The target is gluconokinase from Agaribacter, an enzyme that phosphorylates gluconate; the sequence here may cover just one domain. Its binding site is formed by two helical stretches and the neighboring loops and strands, with hydrophobic side chains lying among acidic and polar ones.

Target sequence: MSDLTSKQTRLIVIMGVSGTGKSTLAENIAQRCQAVFVDADDFHSTQAKQMMSDGIPLTDDIRDQWILRLNAHIHTLLKNQQQCVVAYSGLISRQRKAVAACCDTSLSFLLDVSFDTLEKRLINRINAKQHFFNPALLQSQFDSFNPIGKDENITVLDGELSLDILVNQVLDSVNKA

The starting design was a 64-residue minibinder with three helices, the first making most of the contacts.

Starting sequence: MRRREETPDFRMLYAMALEAILVRTGGDAEAARAYMRRLLREARRLRTDEDVRELFRREARRLR

Backbone model:
């Protein structure tokens, strides 16, 4: 069993929007590597979670505090010689850069799936009533979205591939870094 | 030439718009697909990626 042990890569960041399967991929990579799985969504404050449930848009300051909490946790794990695989939506450029900068040896991936796959997965979530929609939150996400910049070293993964293939592709990239 | 809708950035915008229309229509896949096809046709006629992002921002407001 391989850990993240080219011993130089200590942080893997898996990004993607709802419906891409980023959390499943990140969790499976962490299991394969005996690394810590970190889900960025767990780091919203209780107040921020209440605001999202109430349809109140998050301010830039609240979103920045969310990323500060996430990055503080990542730093703690890295100081304790643990390796991390982080699932993060990746919509905002300064936040993508801040998460990647937690470790000089980080590798970042964007999970991309077809329109048909996104559609099927989102329909299933909504029909299962496992999804809430907040128009103000959605508008905030559109307003905040930043395209992937050329100065960001992000590898795009074909999310149509099986989970096992995707895990192996990430680990192959780690071993070649 | 790679078309705009084949980029990961565009698919992220698409997913956000699709989520919005699916919620608004109560999960009506046919209505959502029709809406998204119209949106894609409009996006393809725009010259710049910034114009496409502005289109998606405006549509998000209309779905409120």

All structures and effects here were computed by comparing predicted interfaces, and none was measured.

The first candidate was M12Q. The binder's M12, in helix 1, lay against the target's V17, L91, L110 and F145. The predicted outcome was a strongly destabilized complex. No reliable pose emerged, so the new contacts were unknown. A polar amide may have suited these hydrophobic neighbors poorly, at least in this version of the binder.

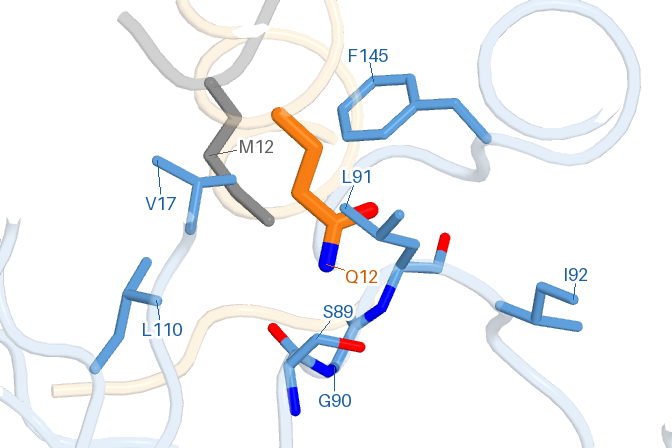
M12Q overlaid on the earlier pose near target V17, L91, L110 and F145, with the old side chain gray, the new one orange and target residues blue. Only one of the repeated predictions is pictured each time, with dashes for its possible hydrogen bonds; the description keeps to bonds found in a majority of the models.

R11Y/A15M altered two helix 1 positions. R11 touched the target's F115 and formed a salt bridge with D112, while A15 sat against V17 and L118. Scoring suggested poorer binding, and the binder could not be placed with confidence. Tyrosine cannot form a salt bridge, and methionine needs more room than alanine; either could have mattered.

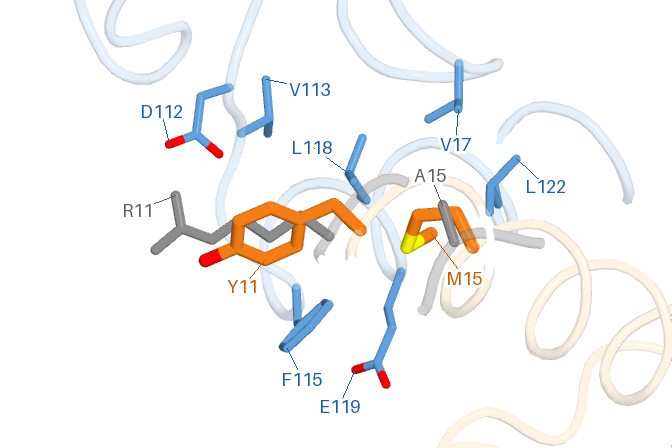
R11Y/A15M with target V17, D112, F115 and L118.

R11Y/G27F paired the same replacement of the D112 partner with a change at G27, a loop residue that grazed the target's I126 and N127. It was expected to weaken binding. Again the pose was uncertain. The shared R11Y was a reasonable suspect, although it was never tested alone.

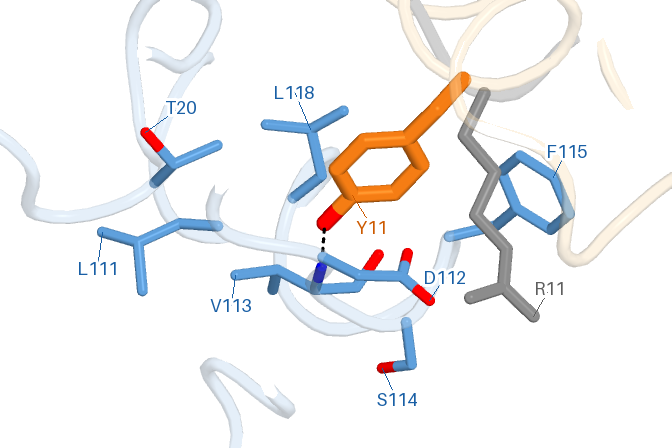
R11Y with target D112, V113, S114 and F115.

L22F enlarged a helix 1 residue that rested on the target's L122, I123 and I126. With this change, predicted binding stayed about where it was. The ring kept all three neighbors and reached E119, while small contacts shifted elsewhere. This patch apparently accepted a larger hydrophobic group without rewarding it, and leucine stayed.

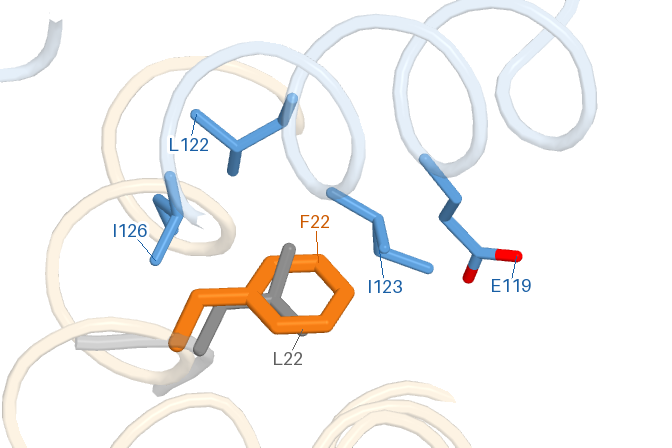
L22F with target E119, L122, I123 and I126.

A29Y replaced a helix 2 alanine that touched the target's I123. The computed outcome was a less stable complex. There was no dependable pose to inspect, but a tyrosine ring may have been too bulky for that space.

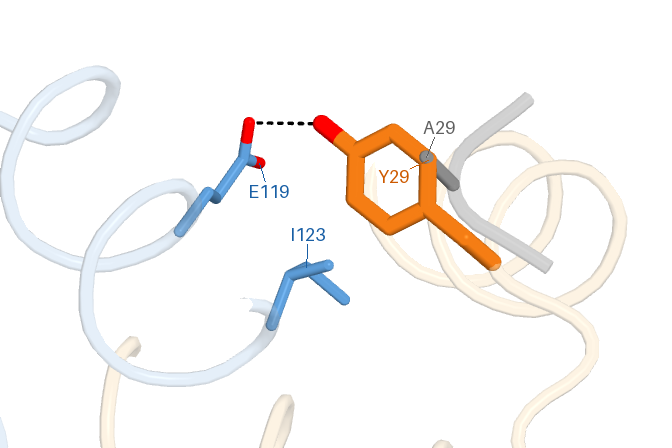
A29Y with target E119 and I123.

L13M changed a helix 1 leucine lying on the target's F142 and F145. Scoring suggested much better binding. Methionine kept both partners, and the binder's A20 gained contact with the target's P135. An unbranched, flexible side chain plausibly fitted the two rings better, although the contacts alone did not explain so large a gain. This became the best design so far.

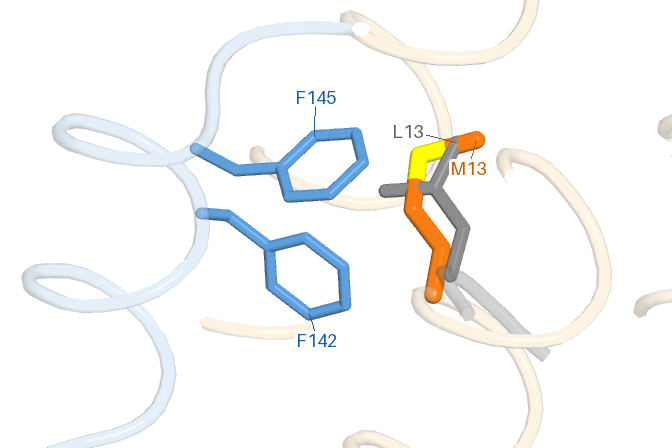
L13M with target F142 and F145.

R64I changed the binder's final residue, which only brushed the target's A136. It was expected to weaken binding. Isoleucine settled against P135 and Q139, and the binder's M16 reached F145, but A20 lost P135. The new contacts may have come at the expense of helix 1's fit, and arginine was retained.

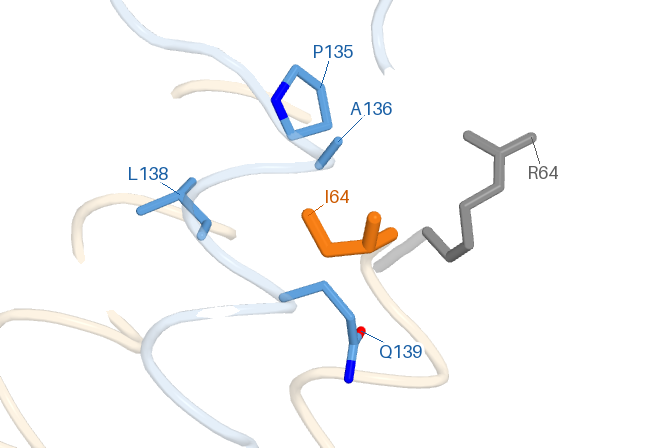
R64I with target P135, A136 and Q139.

L22Y/R24Q involved the helix 1 leucine on the target's L122, I123 and I126, and an arginine at the fringe of P135. With both changes made, predicted binding fell sharply. Y22 lost L122, Q24 remained marginal, and the binder's E19 switched its hydrogen bond from the target's S18 to H131. Since phenylalanine had been tolerated at 22, tyrosine's hydroxyl may have been unwelcome, but R24Q could not be excluded.

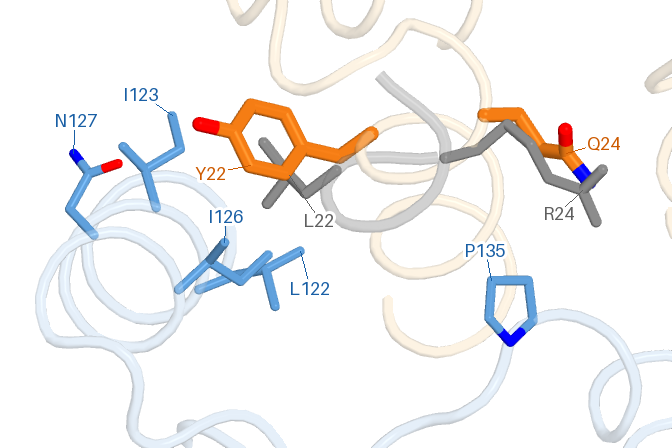
L22Y/R24Q with target L122, I123, I126 and P135.

M12Q/L40K came next. The binder's M12 now touched the target's V17, L110 and F145, and L40, in helix 2, touched F115. The predicted outcome was a more stable complex, and both changes were kept. Q12 retained L110 and F145, K40 still lay on F115, and the binder's R11 gained a hydrogen bond to the backbone of V113, though E5 and P8 lost contacts. Lysine can pack with its carbon chain while bringing positive charge toward an acidic region, which may have helped. M12Q alone had fared very badly in the starting design, so its effect may have depended on L13M or L40K, or lysine may have outweighed its cost.

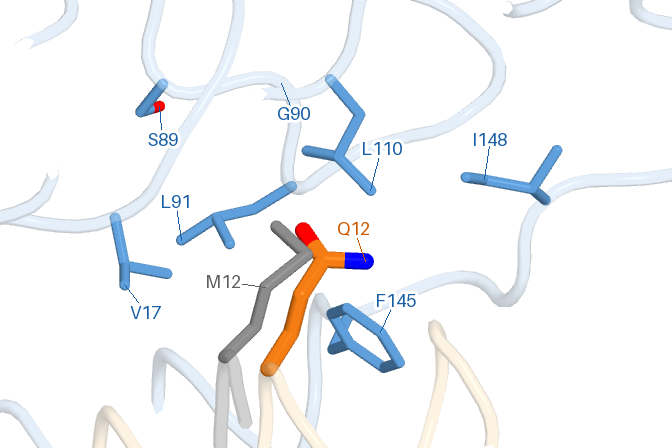
M12Q with target V17, L91, L110 and F145.

M36R changed a helix 2 methionine that had no consistent contact with the target. Scoring suggested better binding. Arginine lay against the target's F115 and E119 and formed salt bridges with D116 and E119. Although the binder's L22 and R33 lost touch with E119, pairing a positive charge with two carboxylates was the likely source of the gain. The change was carried forward.

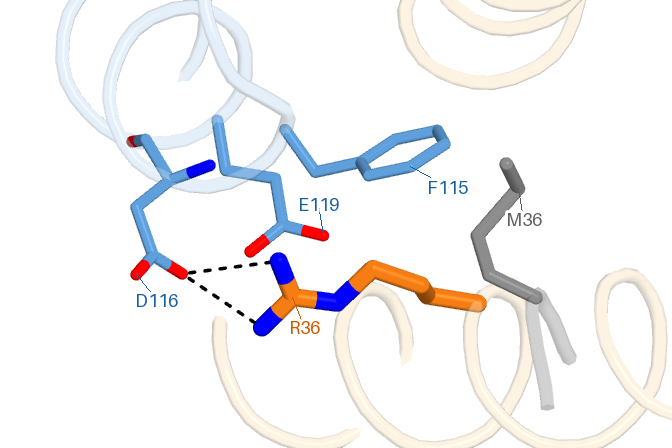
M36R with target F115, D116 and E119.

M16L replaced a helix 1 methionine that reached the target's L91, Q141 and F142. It was expected to leave binding roughly as it was. Leucine kept F142 and traded the other two for V17. Either hydrophobic shape seemed adequate, and methionine remained.

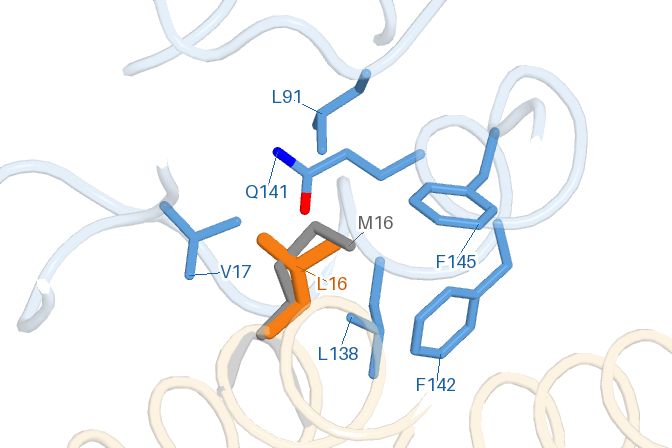
M16L with target V17, L91, Q141 and F142.

Y14A/E19G shortened two helix 1 residues. Y14 lay on the target's F115 and E119 and hydrogen-bonded to E119, while E19 rested against L122 and F133. With this pair, predicted binding dropped steeply. A14 kept only F115, G19 hardly reached the target, and the binder's R36 lost its packing against E119. Lost surface, the missing hydrogen bond and glycine's tendency to loosen a helix could all have contributed.

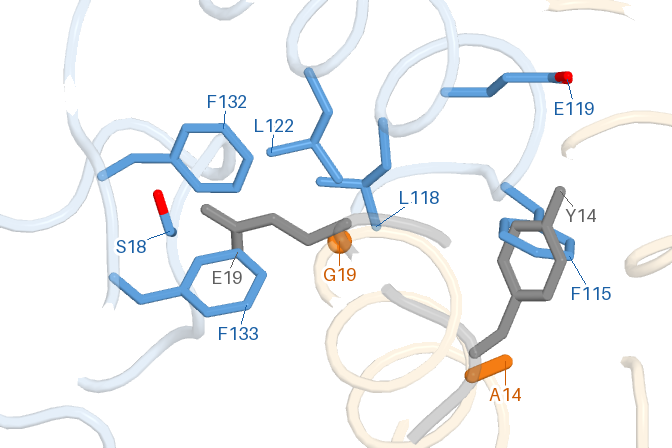
Y14A/E19G with target F115, E119, L122 and F133.

A15L/F56L changed the helix 1 alanine beside the target's L118 and a helix 3 phenylalanine on F142. The computed outcome was a far less stable complex, with no trustworthy pose. Both candidates that enlarged A15 had lost ground, suggesting a tight space, but each carried another change. Here, losing the aromatic partner of F142 was also a possible cause.

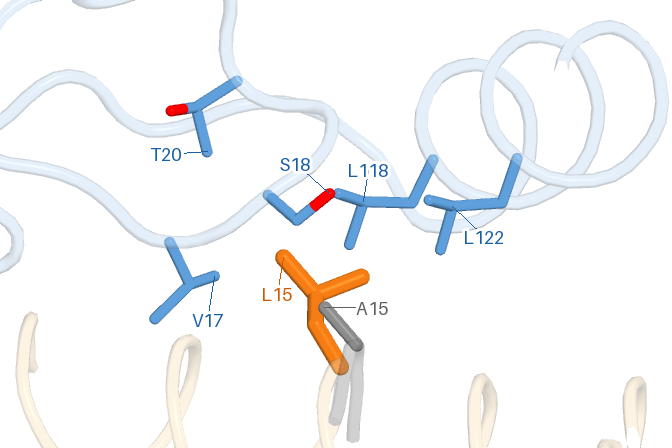
A15L overlaid on the earlier pose, with target V17, L118 and L122.

P8V replaced the proline at the start of helix 1, which touched the target's D112 and V156. Scoring suggested much poorer binding. Valine kept only V156, and the binder's R11 lost contact with S114. Proline often suits the first turn of a helix, and its rigidity may have positioned the residues that followed.

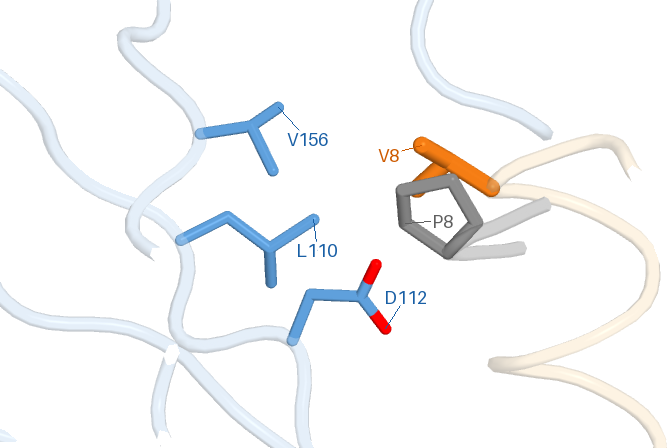
P8V with target L110, D112 and V156.

In I21L/R53M, I21 of helix 1 had no regular target contact, while R53 of helix 3 hydrogen-bonded to the target's backbone at D143 and F145. The pair was expected to improve binding, and it became the best design so far. L21 still made no steady contact, and M53 packed against F145. The binder's R57 lost a salt bridge with D143, and R36 lost packing on E119. Hydrophobic cover for F145 may have outweighed these losses, or leucine may have steadied helix 1; the two effects were not separated.

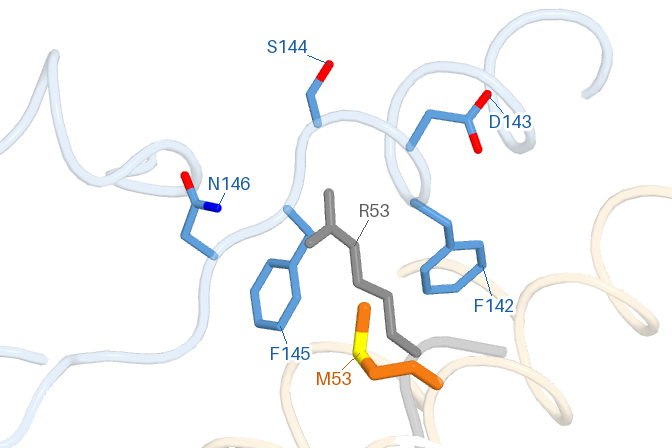
R53M with target F142, D143 and F145.

P8V was then tried in this updated design, where the proline touched only the target's D112. With the change, predicted binding fell a long way. Valine kept that contact, but the binder's A15 lost V17 and K40 lost F115. These more distant losses again suggested that proline helped set the binder's position.

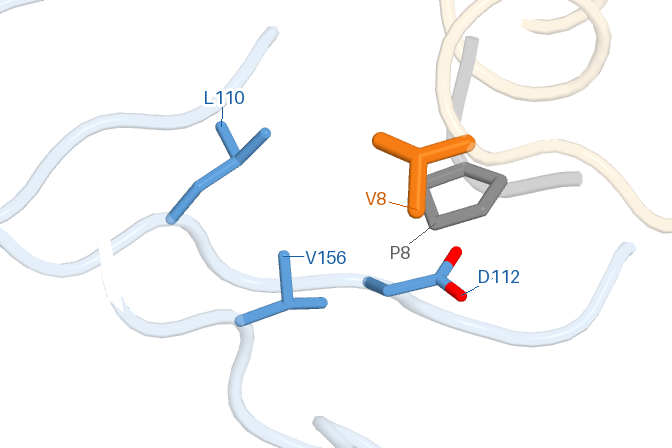
P8V in the updated design, with target L110, D112 and V156.

Q12T/A60T introduced two threonines. Q12 in helix 1 touched the target's V17, L110 and F145, and A60 in helix 3 touched L138, Q139 and F142. The predicted outcome was a greatly destabilized complex. Neither threonine held a steady contact, and the binder's A15, E19 and A20 lost V17, L122 and P135, respectively. Threonine may have been too short at 12 or too bulky at 60, and its branching is unfavorable in helices.

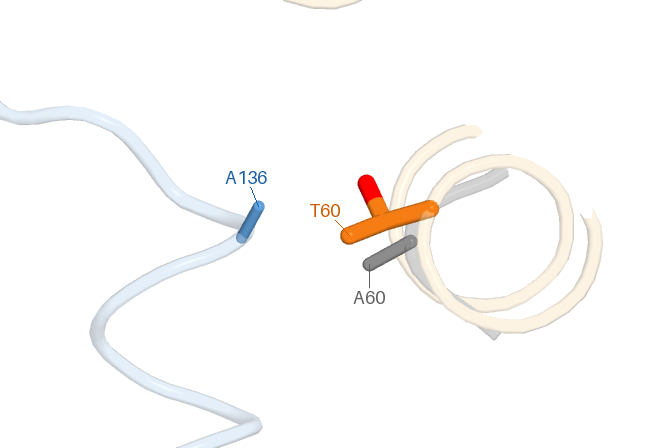
A60T with target A136, the earlier binder overlaid on the new pose.

The best design overall carried M12Q/L13M/I21L/M36R/L40K/R53M. It had a confidently modelled interface and was predicted to bind far better than the starting design.

Final sequence: MRRREETPDFRQMYAMALEALLVRTGGDAEAARAYRRRLKREARRLRTDEDVMELFRREARRLR

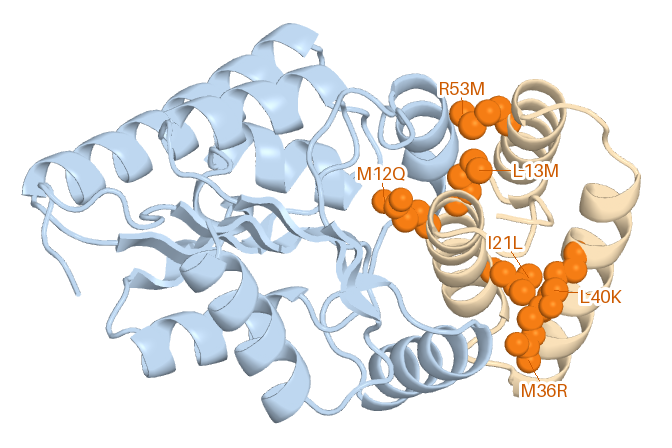
The final complex, with the target pale blue, the binder pale orange and the changed side chains as orange spheres.

Taken together, the predictions favored hydrophobic cover for the target's F142 and F145, supplied by the binder's M13, M16, M53 and F56, with methionine at 13 the best-supported choice. They also favored positive charge facing the target's acidic residues: arginine at 36 for D116 and E119 and, less directly shown, arginine at 11 for D112. The binder's Y14 and K40 shared the target's F115, with Y14 also hydrogen-bonding to E119. Position 16 accepted methionine or leucine, and position 22 leucine or phenylalanine. Position 12 appeared to need a long side chain, with glutamine succeeding only alongside other changes.

The predictions argued against valine in place of the binder's P8, tyrosine at 29 and isoleucine at 64. With less certainty, because the changes came in pairs, they favored keeping alanine at 15 and 60, avoiding tyrosine at 22, and leaving Y14 and E19 at full length.